# Nanobody changes against a Cas2 endoribonuclease, one design at a time

The target is Cas2, a CRISPR-associated endoribonuclease from a Candidatus Competibacteraceae bacterium; the sequence used may be one domain of it. Cas2 proteins are best known for working with Cas1 when bacteria store new CRISPR spacers. The binder is a nanobody. The structures and the shifts in binding described here were all computed, and none was measured.

Target sequence: MRRLWAVCYDIVDDGRRRHVANTLEDHGERVQESVFECYLDAAMLAELRSRLVDLIDIHEDTVRWYPLCSWCTKRVVWAGSVGGTDDPPYFIV

Starting nanobody: QVQLVESGGGLVQPGGSLRLSCAASGIGFIPDLMGWYRQAPGKQRELVARSLSSGSIKYADSVKGRFTISRDNDKSTVYLQMNSLKPEDTAVYYCNIIYFDLDTLSLEASWGQGTQVTVSS

The two are predicted to dock like this:
């Protein structure tokens, strides 16, 4: 079953950063300069992690992976943009 | 906490062989990367070989054809078979893993304490 993931990165080297972004474009949509939203099941997530682990420098770079539950995904659309657009976050829950 | 236990180092003559082992404990899943680095006195730590969970393997040019990395995912163990050893291979060999940490939701690295390999005539 696929789930929406926010994949956020801070990559020090410009070349590595370009390769990471290109890889993420194969799996999802860029929503901020260093944030992608990717719709992944367990196998796709493992494959994406496998590709990224070889591209990054684990000592300088970070990649964080935030799963969004189906409820959270619907609330983000309803309450405004949290990780999807340039609009300032404002929540009505 | 992830712990790595290296073994198999020692003193050998040029042309000899050693097999390094590194067992990872404290993880409940297959690491994304398992590999070996080495550091000779006065030099920076360098990649020797790494194995990805996908099955992809990479070697440093200086060891291709002489060293073979393998992994046993059931035992969370990575091996380095080192053949045709040269004095230039003398270094401390470090086991390395990269894994996805469910608590931090990020890729994390763990390193062993190192095992000495000495090749002398």
């Amino acid at each position: 079953m696929r789930r929406l993931w926010a994949v956020c990165y801070d990559i020090v080297d410009d070349g590595r950063r370009r390769h990471v972004a290109n890889t993420l474009e194969d799996h999802g949509e860029r929503v901020q300069e260093s944030v992608f939203e990717c719709y992944l099941d367990a196998a796709m997530l493992a494959e994406l992690r496998s590709r990224l682990v070889d591209l990054i420098d684990i000592h300088e770079d970070t990649v964080r992976w935030y799963p969004l539950c189906s409820w959270c995904t619907k609330r983000v659309v309803w309450a405004g943009s949290v990780g999807g657009t340039d609009d300032p976050p404002y929540f009505i829950v | 906490q992830v712990q790595l236990v290296e073994s198999g180092g020692g003193l050998v003559q040029p042309g000899g062989s050693l097999r390094l082992s590194c067992a990872a404990s404290g993880i409940g899943f297959i690491p994304d990367l398992m590999g070996w680095y080495r550091q000779a006195p006065g030099k920076q730590r360098e990649l020797v070989a790494r194995s990805l969970s996908s099955g992809s393997i990479k070697y440093a040019d200086s060891v291709k054809g002489r060293f073979t990395i393998s992994r046993d995912n059931d035992k969370s163990t990575v091996y380095l078979q080192m053949n045709s050893l040269k004095p230039e291979d003398t270094a401390v060999y470090y086991c390395n893993i990269i894994y996805f940490d469910l608590d931090t939701l990020s890729l994390e690295a763990s390193w062993g304490q190192g095992t000495q390999v000495t090749v002398s005539s």

The starting design sat across a target helix (E47 to D54), the neighbouring strand (T62 to Y66) and the loop between them (I56, I58, H59). In the nanobody's CDR1, D32 formed a salt bridge with target R49, and L33 lay against target V53. In CDR2, R50 formed a salt bridge with target D54. CDR3 did most of the rest. I98 and L107 covered target V53, with I98 also reaching I58; F100 rested on R49 and W65; T104 and L105 made backbone hydrogen bonds to R64 and W65. Framework residue W111 touched target H59.

Each design below was made from the template, meaning the best design so far, and compared with it.

## F100L

This change swapped an aromatic CDR3 side chain for a smaller, aliphatic one. F100 had been resting on target R49 and W65. The design was predicted to bind better than the starting nanobody, so L100 became part of the template. The new leucine kept both contacts. Around it, L105 now reached target Y66, S106 hydrogen-bonded to the backbone of V63, and L107 paired with V63 backbone to backbone, while S106 lost R64 and W111 lost H59. The gain may owe more to this resettled loop than to L100 itself.

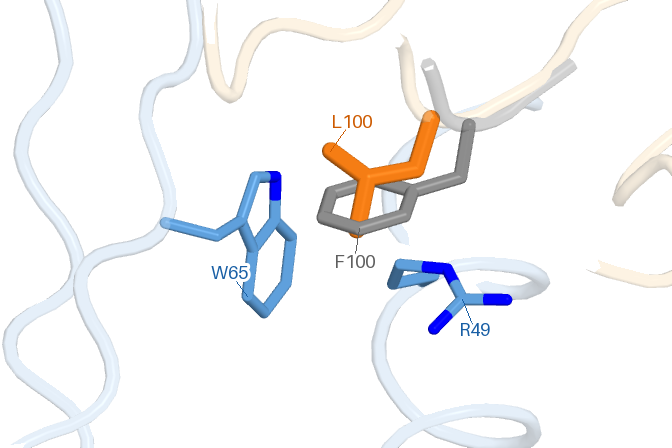
Close-up of F100L, old side chain gray and new one orange, with target residues R49 and W65 in blue. In every panel, a dashed line is a polar contact in that particular model; some don't hold up in repeat predictions, and the text doesn't count them.

## D32E and L33F

Both changes were in CDR1. D32 held its salt bridge with target R49 and also touched V53, which L33 covered as well. Glutamate keeps the negative charge but is longer; phenylalanine is bulkier than leucine. By the model, this design was much less likely to bind, and the template stayed as it was. Neither new residue was placed reliably enough to read its contacts. Extra size in a close-fitting spot is a possible reason, but the pair can't be split.

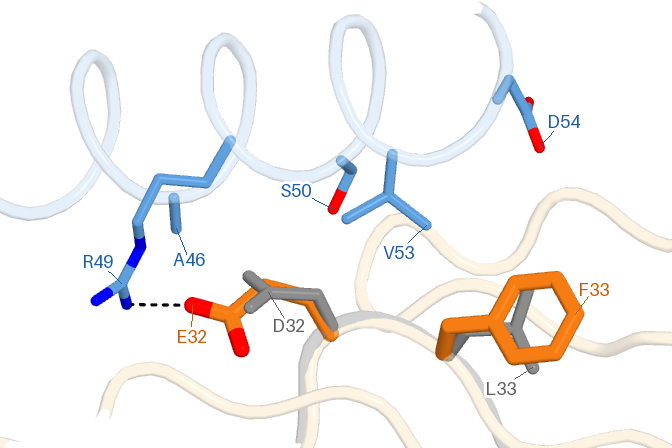
Close-up of D32E and L33F with target residues A46, R49, S50, V53 and D54.

## S54A and L105I

S54, in CDR2, only grazed target S50. L105, in CDR3, shared a backbone-to-backbone hydrogen bond with target W65 and lay against Y66. The changes removed a hydroxyl at 54 and altered the shape of an aliphatic side chain at 105. The design scored below the template, which was kept. The model gave no dependable contacts for either new residue, so the contacts don't explain the loss. Isoleucine is as greasy as leucine, so lost hydrophobicity at 105 is an unlikely cause.

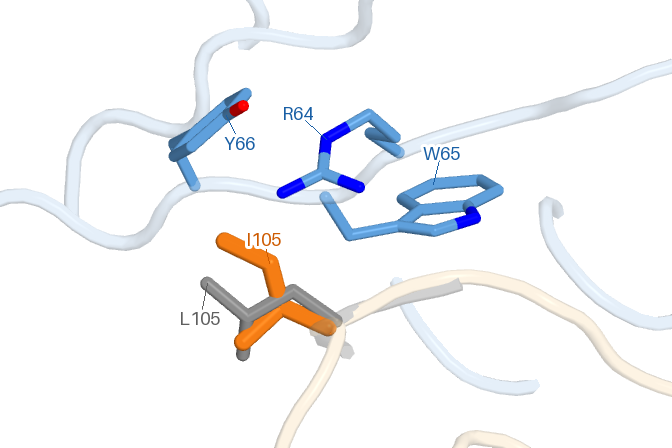
Close-up of L105I with target residues R64, W65 and Y66.

## D32E and L52F

Here the longer acid at 32 came with a new partner. D32 still had its salt bridge with target R49 and its contact with V53, while L52, in CDR2, made only slight contact with target S50, V53 and D54. The combination was predicted to be strongly damaging, and the template did not change. Neither E32 nor F52 had a trustworthy placement. A large aromatic ring at 52 may have been too bulky, but D32E could equally be to blame.

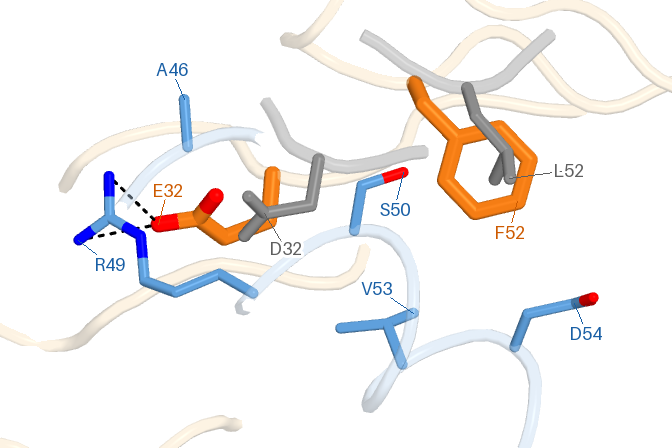
Close-up of D32E and L52F with target residues A46, R49, S50, V53 and D54.

## S53Q and L105N

S53, in CDR2, skimmed target A46 and S50. L105 again offered its backbone bond to target W65 and its side chain to Y66. Both replacements carry a polar amide. The design was predicted to bind worse, and the template stood. Yet the modelled contacts survived: Q53 still skimmed A46 and S50, N105 kept both W65 and Y66, and W111 regained H59. The contact list alone therefore doesn't account for the drop. One plausible reason is that a polar side chain suits the aromatic face of Y66 less well than leucine does.

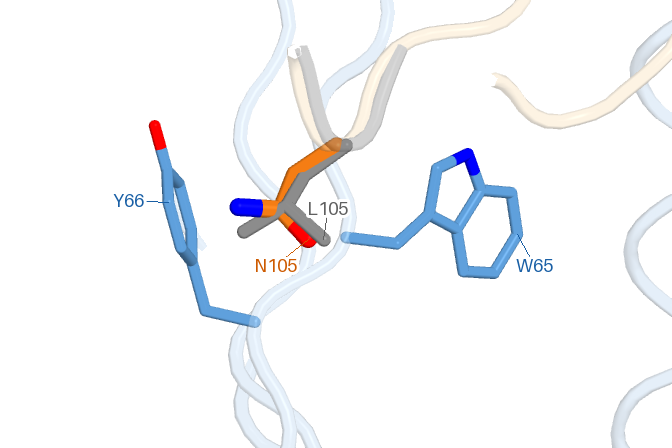
Close-up of L105N with target residues W65 and Y66.

## L52T

This change was made alone. L52 lay at the edge of the CDR2 contact, just brushing target S50, V53 and D54. Threonine is smaller and brings a hydroxyl. The change was predicted to be tolerated, with binding about level with the template, which was not replaced. T52 brushed the same three residues. With so little contact before or after, a near-neutral result is unsurprising.

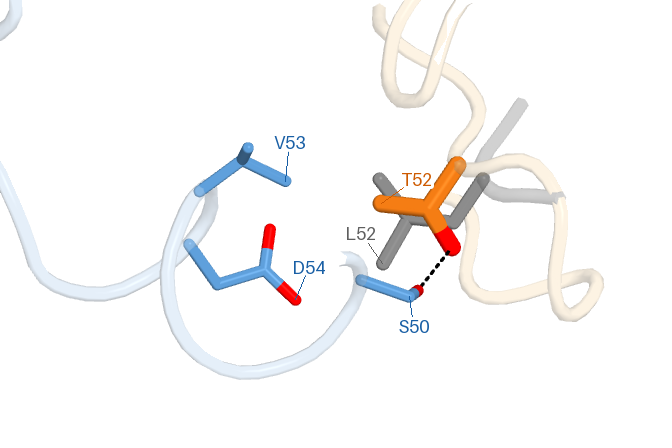
Close-up of L52T with target residues S50, V53 and D54.

## I98L and S106T

Both changes were conservative and both fell in CDR3. I98 covered target V53 and I58, and the side chain of S106 hydrogen-bonded to the backbone of V63. The design scored far below the template, so neither change was carried forward. No confident contacts could be assigned to L98 or T106. Since hydrophobicity was kept at 98 and a hydroxyl at 106, shape is the likelier problem, though which position mattered more is unknown.

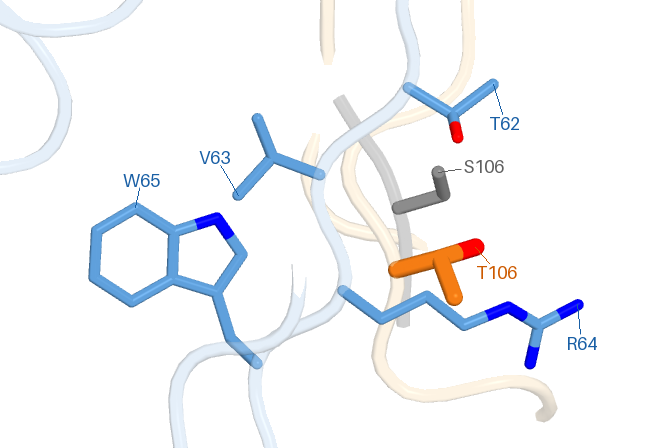
Close-up of S106T with target residues T62, V63, R64 and W65.

## D32E and L105G

D32E appeared again, this time with the loss of a whole side chain at 105. D32 had its salt bridge with target R49 and its contact with V53; L105 had its backbone bond to W65 and its contact with Y66. The model predicted a severe loss of binding, and the template was retained. Neither residue's new contacts could be read with confidence. Glycine has no side chain to cover Y66, which probably hurt, but the effect can't be separated from that of E32.

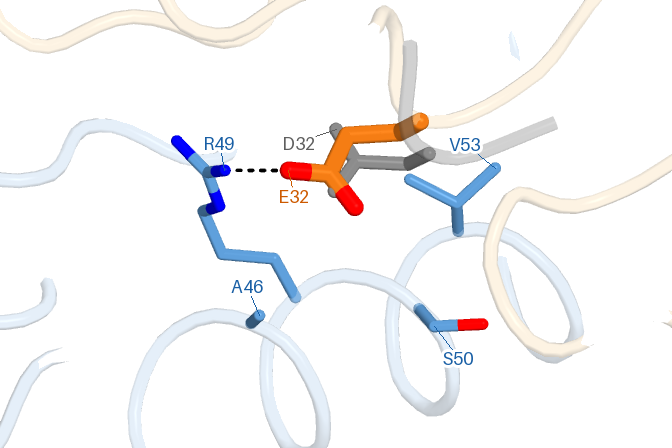
Close-up of D32E with target residues A46, R49, S50 and V53.

## L105G and L107V

This design trimmed two CDR3 leucines. L105 served target W65 and Y66 as before, while L107 lay against V53 and paired with the backbone of V63. Together the changes were predicted to impair binding badly, leaving the template in place. The model could not settle either residue. Both changes remove hydrophobic bulk from a surface that includes V53 and Y66, which is a reasonable explanation for the pair as a whole.

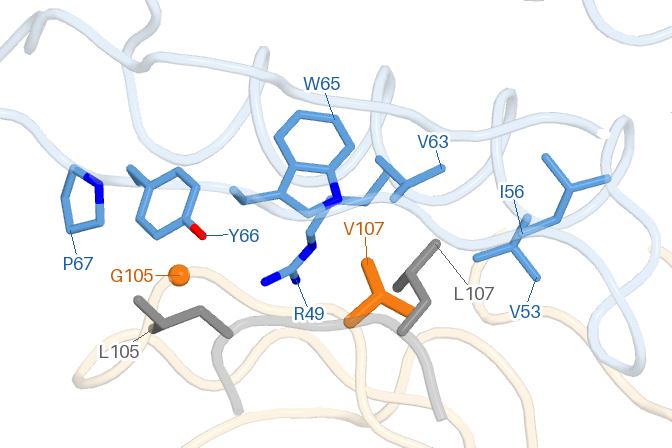
Close-up of L107V and L105G with target residues R49, V53, I56, V63, W65, Y66 and P67.

## L52T and L107F

Threonine at 52 returned, now alongside a larger, aromatic side chain at 107. L52 had been brushing target S50, V53 and D54; L107 had been touching V53 and pairing with the backbone of V63. This design was predicted to bind far better, and it became the template with both changes. F107 kept the backbone pairing and spread over R49, L52, V53, I56, V63 and W65. T52 now hydrogen-bonded to S50 and touched D54, while R50 and S56 gained hydrogen bonds at D54. Because L52T alone had made little difference, the broad new contact of F107 is the likelier source of the gain, perhaps with help from T52.

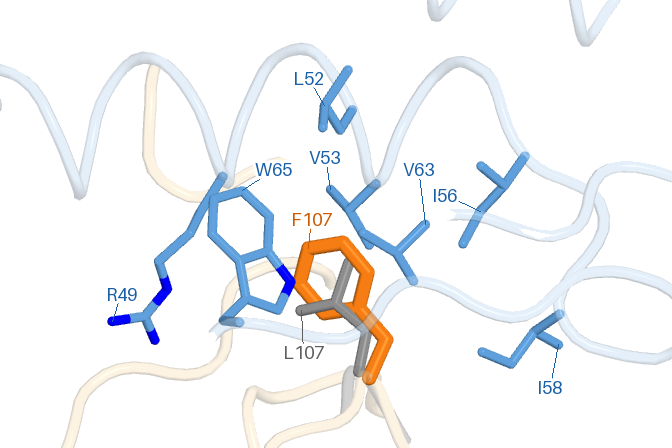
Close-up of L107F with target residues R49, L52, V53, I56, I58, V63 and W65.

## S53D and S106D

Two serines became aspartates. S53 merely skimmed target S50, whereas the S106 side chain hydrogen-bonded to the backbone of V63. The design was predicted to bind far worse, and the template held. Neither aspartate had a reliable modelled position. Both add a negative charge where a small neutral side chain had fitted, which may have been unfavorable, but the two can't be told apart here.

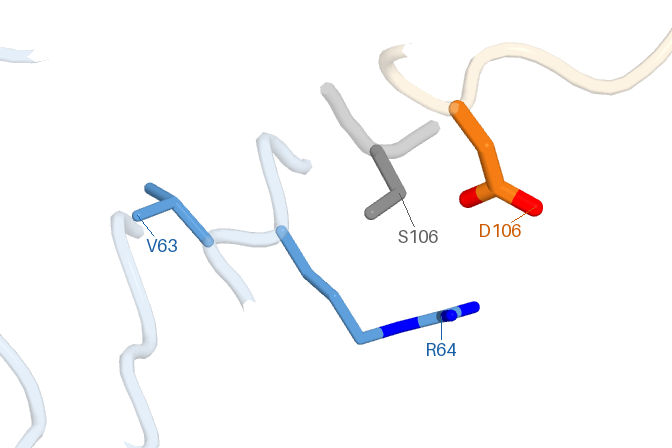
Close-up of S106D, the variant laid onto the earlier design's pose, with target residues V63 and R64.

## S106L and F107L

S106 still had its hydrogen bond to the backbone of target V63, and F107 its wide contact across R49, L52, V53, I56, V63 and W65. One change made 106 greasy; the other put leucine back at 107. This design scored far below the template, which stayed. L106 now leaned on R64 instead of bonding to V63, and L107 kept its backbone pairing but touched only V63 with its side chain. The shrunken contact at 107 probably contributed, as did the lost hydrogen bond at 106.

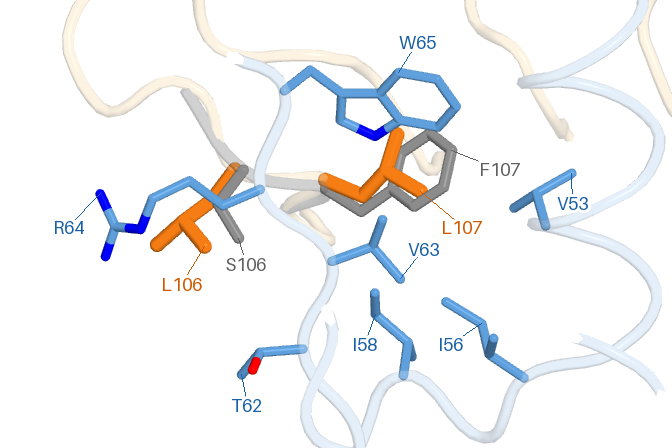
Close-up of F107L and S106L with target residues V53, I56, I58, T62, V63, R64 and W65.

## D32W and S54L

D32 supplied the salt bridge to target R49 and touched V53. S54 was by now hydrogen-bonded to target S50 through both its backbone and its side chain. Both changes put large hydrophobic groups in place of small polar ones. The model rated the design much less likely to bind, and the template was unchanged. No dependable contacts emerged for W32 or L54. Tryptophan can't form a salt bridge with R49, and leucine can't replace the serine's side-chain hydrogen bond.

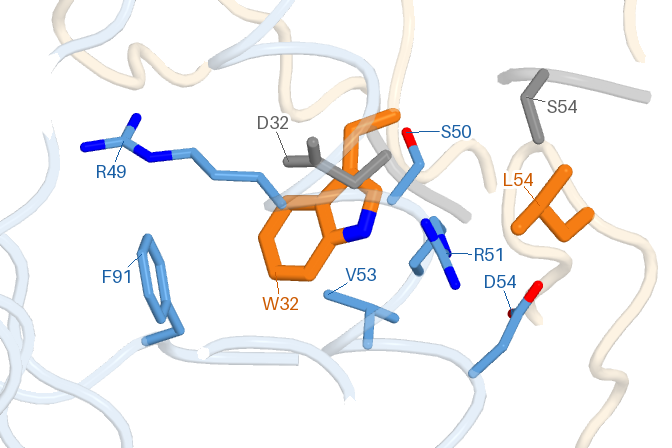
Close-up of D32W and S54L with target residues R49, S50, R51, V53, D54 and F91.

## S53T

This was a single change at the margin of CDR2, where S53 just reached target S50. Threonine adds a methyl group and keeps the hydroxyl. Binding was predicted to be about the same, so the template was kept. T53 did gain a hydrogen bond to S50 in the model, but with no clear benefit, perhaps because this position adds little to the interface.

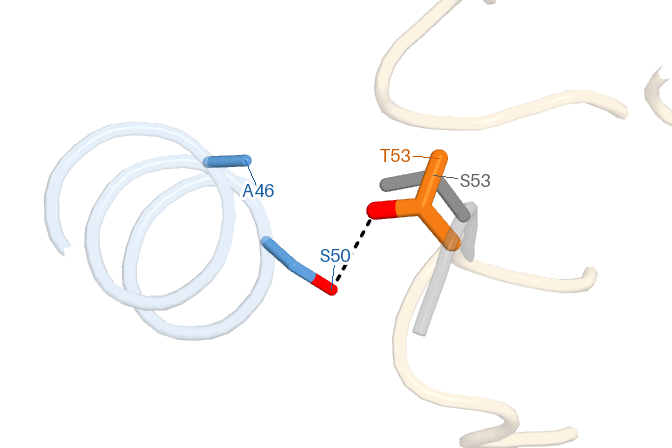
Close-up of S53T with target residues A46 and S50.

## R50H and S56L

Both CDR2 residues worked on target D54: R50 through a salt bridge and a hydrogen bond to its backbone, S56 through a hydrogen bond. The changes replaced a long charged side chain with a smaller ring, and a small polar one with an aliphatic one. The pair was predicted to be advantageous, and both changes entered the template. H50 still hydrogen-bonded to D54 and lay against it, L56 covered R51 and D54, T52 now touched V53, and K58 hydrogen-bonded to the backbone of D54. D54 thus stayed well engaged without R50, though the contacts don't show which change helped.

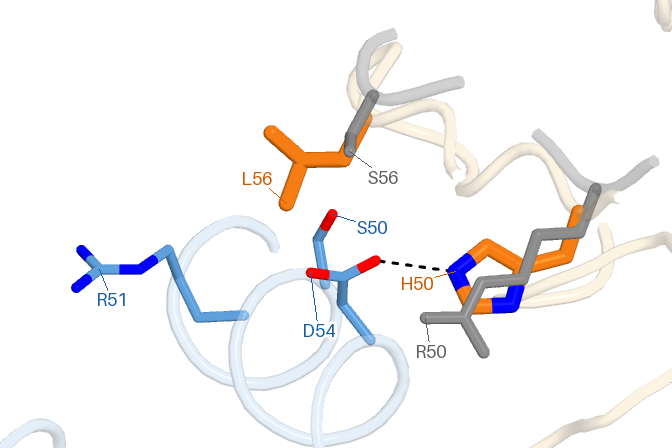
Close-up of S56L and R50H with target residues S50, R51 and D54.

## T52R and L105F

T52 now hydrogen-bonded to target S50 and touched V53 and D54. L105 still had its backbone bond to W65 and its contact with Y66. Both replacements are much larger, and arginine adds a positive charge. The design was predicted to bind far worse, and the template remained. Neither new side chain could be placed with confidence. Excess bulk is a fair guess for both positions, but only a guess.

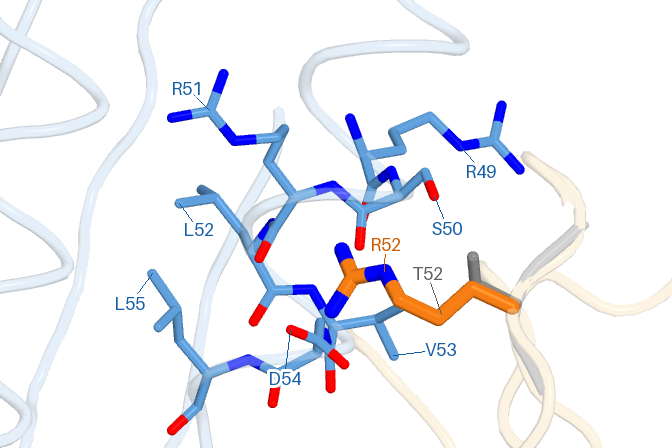
Close-up of T52R, the variant laid onto the earlier design's pose, with target residues R49, S50, R51, L52, V53, D54 and L55.

## I98K and L100Q

Both changes exchanged aliphatic CDR3 side chains for polar ones, one of them charged. I98 covered target V53 and I58; L100 lay on R49 and W65. Binding was predicted to suffer heavily, and the template was kept. The model offered no reliable contacts for K98 or Q100. A lysine facing V53 and I58 would be expected to lose hydrophobic contact, although Q100 may share the blame.

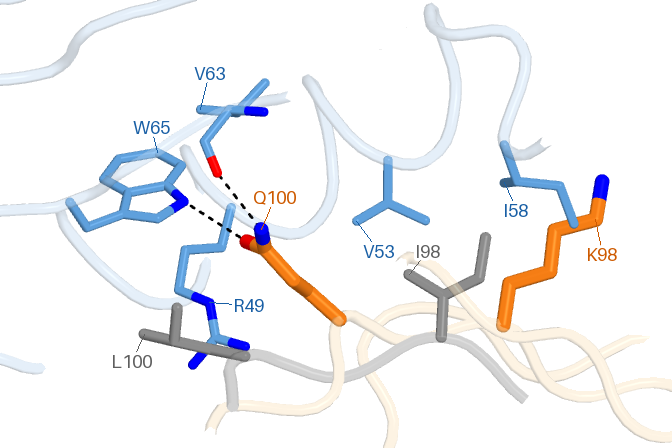
Close-up of L100Q and I98K with target residues R49, V53, I58, V63 and W65.

## F107P

This change stood alone at the residue with the widest contact: F107 touched target R49, L52, V53, I56, V63 and W65, and paired with the backbone of V63. The design scored far below the template, which was left as it was. P107 had no trustworthy placement. Proline lacks the aromatic ring and is poorly suited to backbone pairing, so either loss could explain the result.

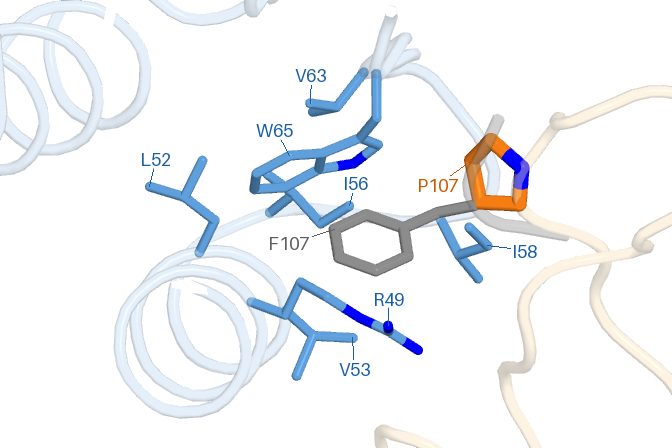
Close-up of F107P, the variant laid onto the earlier design's pose, with target residues R49, L52, V53, I56, I58, V63 and W65.

## The final design

The best design overall was the one that gained R50H and S56L, which also carried F100L, L52T and L107F. It was predicted to bind far better than the starting nanobody, with moderate confidence in its modelled interface.

Final sequence: QVQLVESGGGLVQPGGSLRLSCAASGIGFIPDLMGWYRQAPGKQRELVAHSTSSGLIKYADSVKGRFTISRDNDKSTVYLQMNSLKPEDTAVYYCNIIYLDLDTLSFEASWGQGTQVTVSS

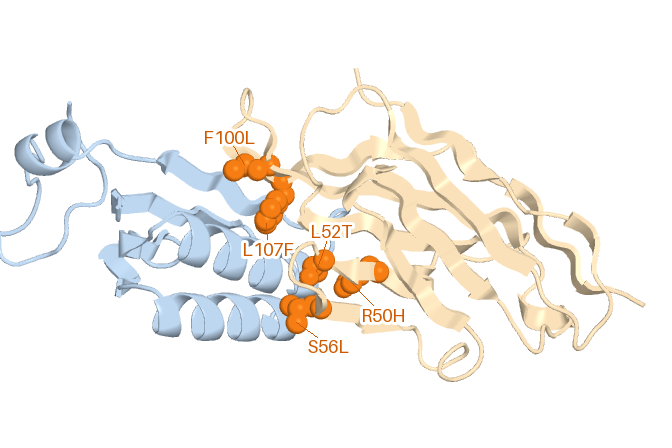
The whole final complex, target pale blue and binder pale orange, with the side chains that differ from the start as orange spheres.

## What this target wants from a binder

The predictions favor a large aromatic side chain at binder position 107, set among target R49, L52, V53, I56, V63 and W65. Phenylalanine came with the biggest gain, and proline, tested alone, was strongly unfavorable. Nearby, position 100 favored leucine over phenylalanine against R49 and W65. Position 98 appears to want isoleucine against V53 and I58, since leucine and lysine both appeared in much weaker designs, though always with a partner.

At 105, leucine outlasted isoleucine, asparagine, glycine and phenylalanine, and at 106 serine outlasted threonine, aspartate and leucine. All of those came in pairs, so the case for keeping L105 and S106 is suggestive, not proven. The same caution applies to D32, the partner of target R49: glutamate failed to help beside three different partners, and tryptophan beside one.

In CDR2, the predictions favor compact side chains that engage target S50 and D54. Threonine at 52 was neutral alone but part of a much better design, while phenylalanine and arginine there appeared only in poor ones. Histidine at 50 and leucine at 56 helped as a pair. Position 53 looks permissive toward threonine, and S54 is best left alone until its changes are tested singly.

What to avoid, on this evidence, is polar or charged residues facing V53 and I58, and the loss of the aromatic ring at 107.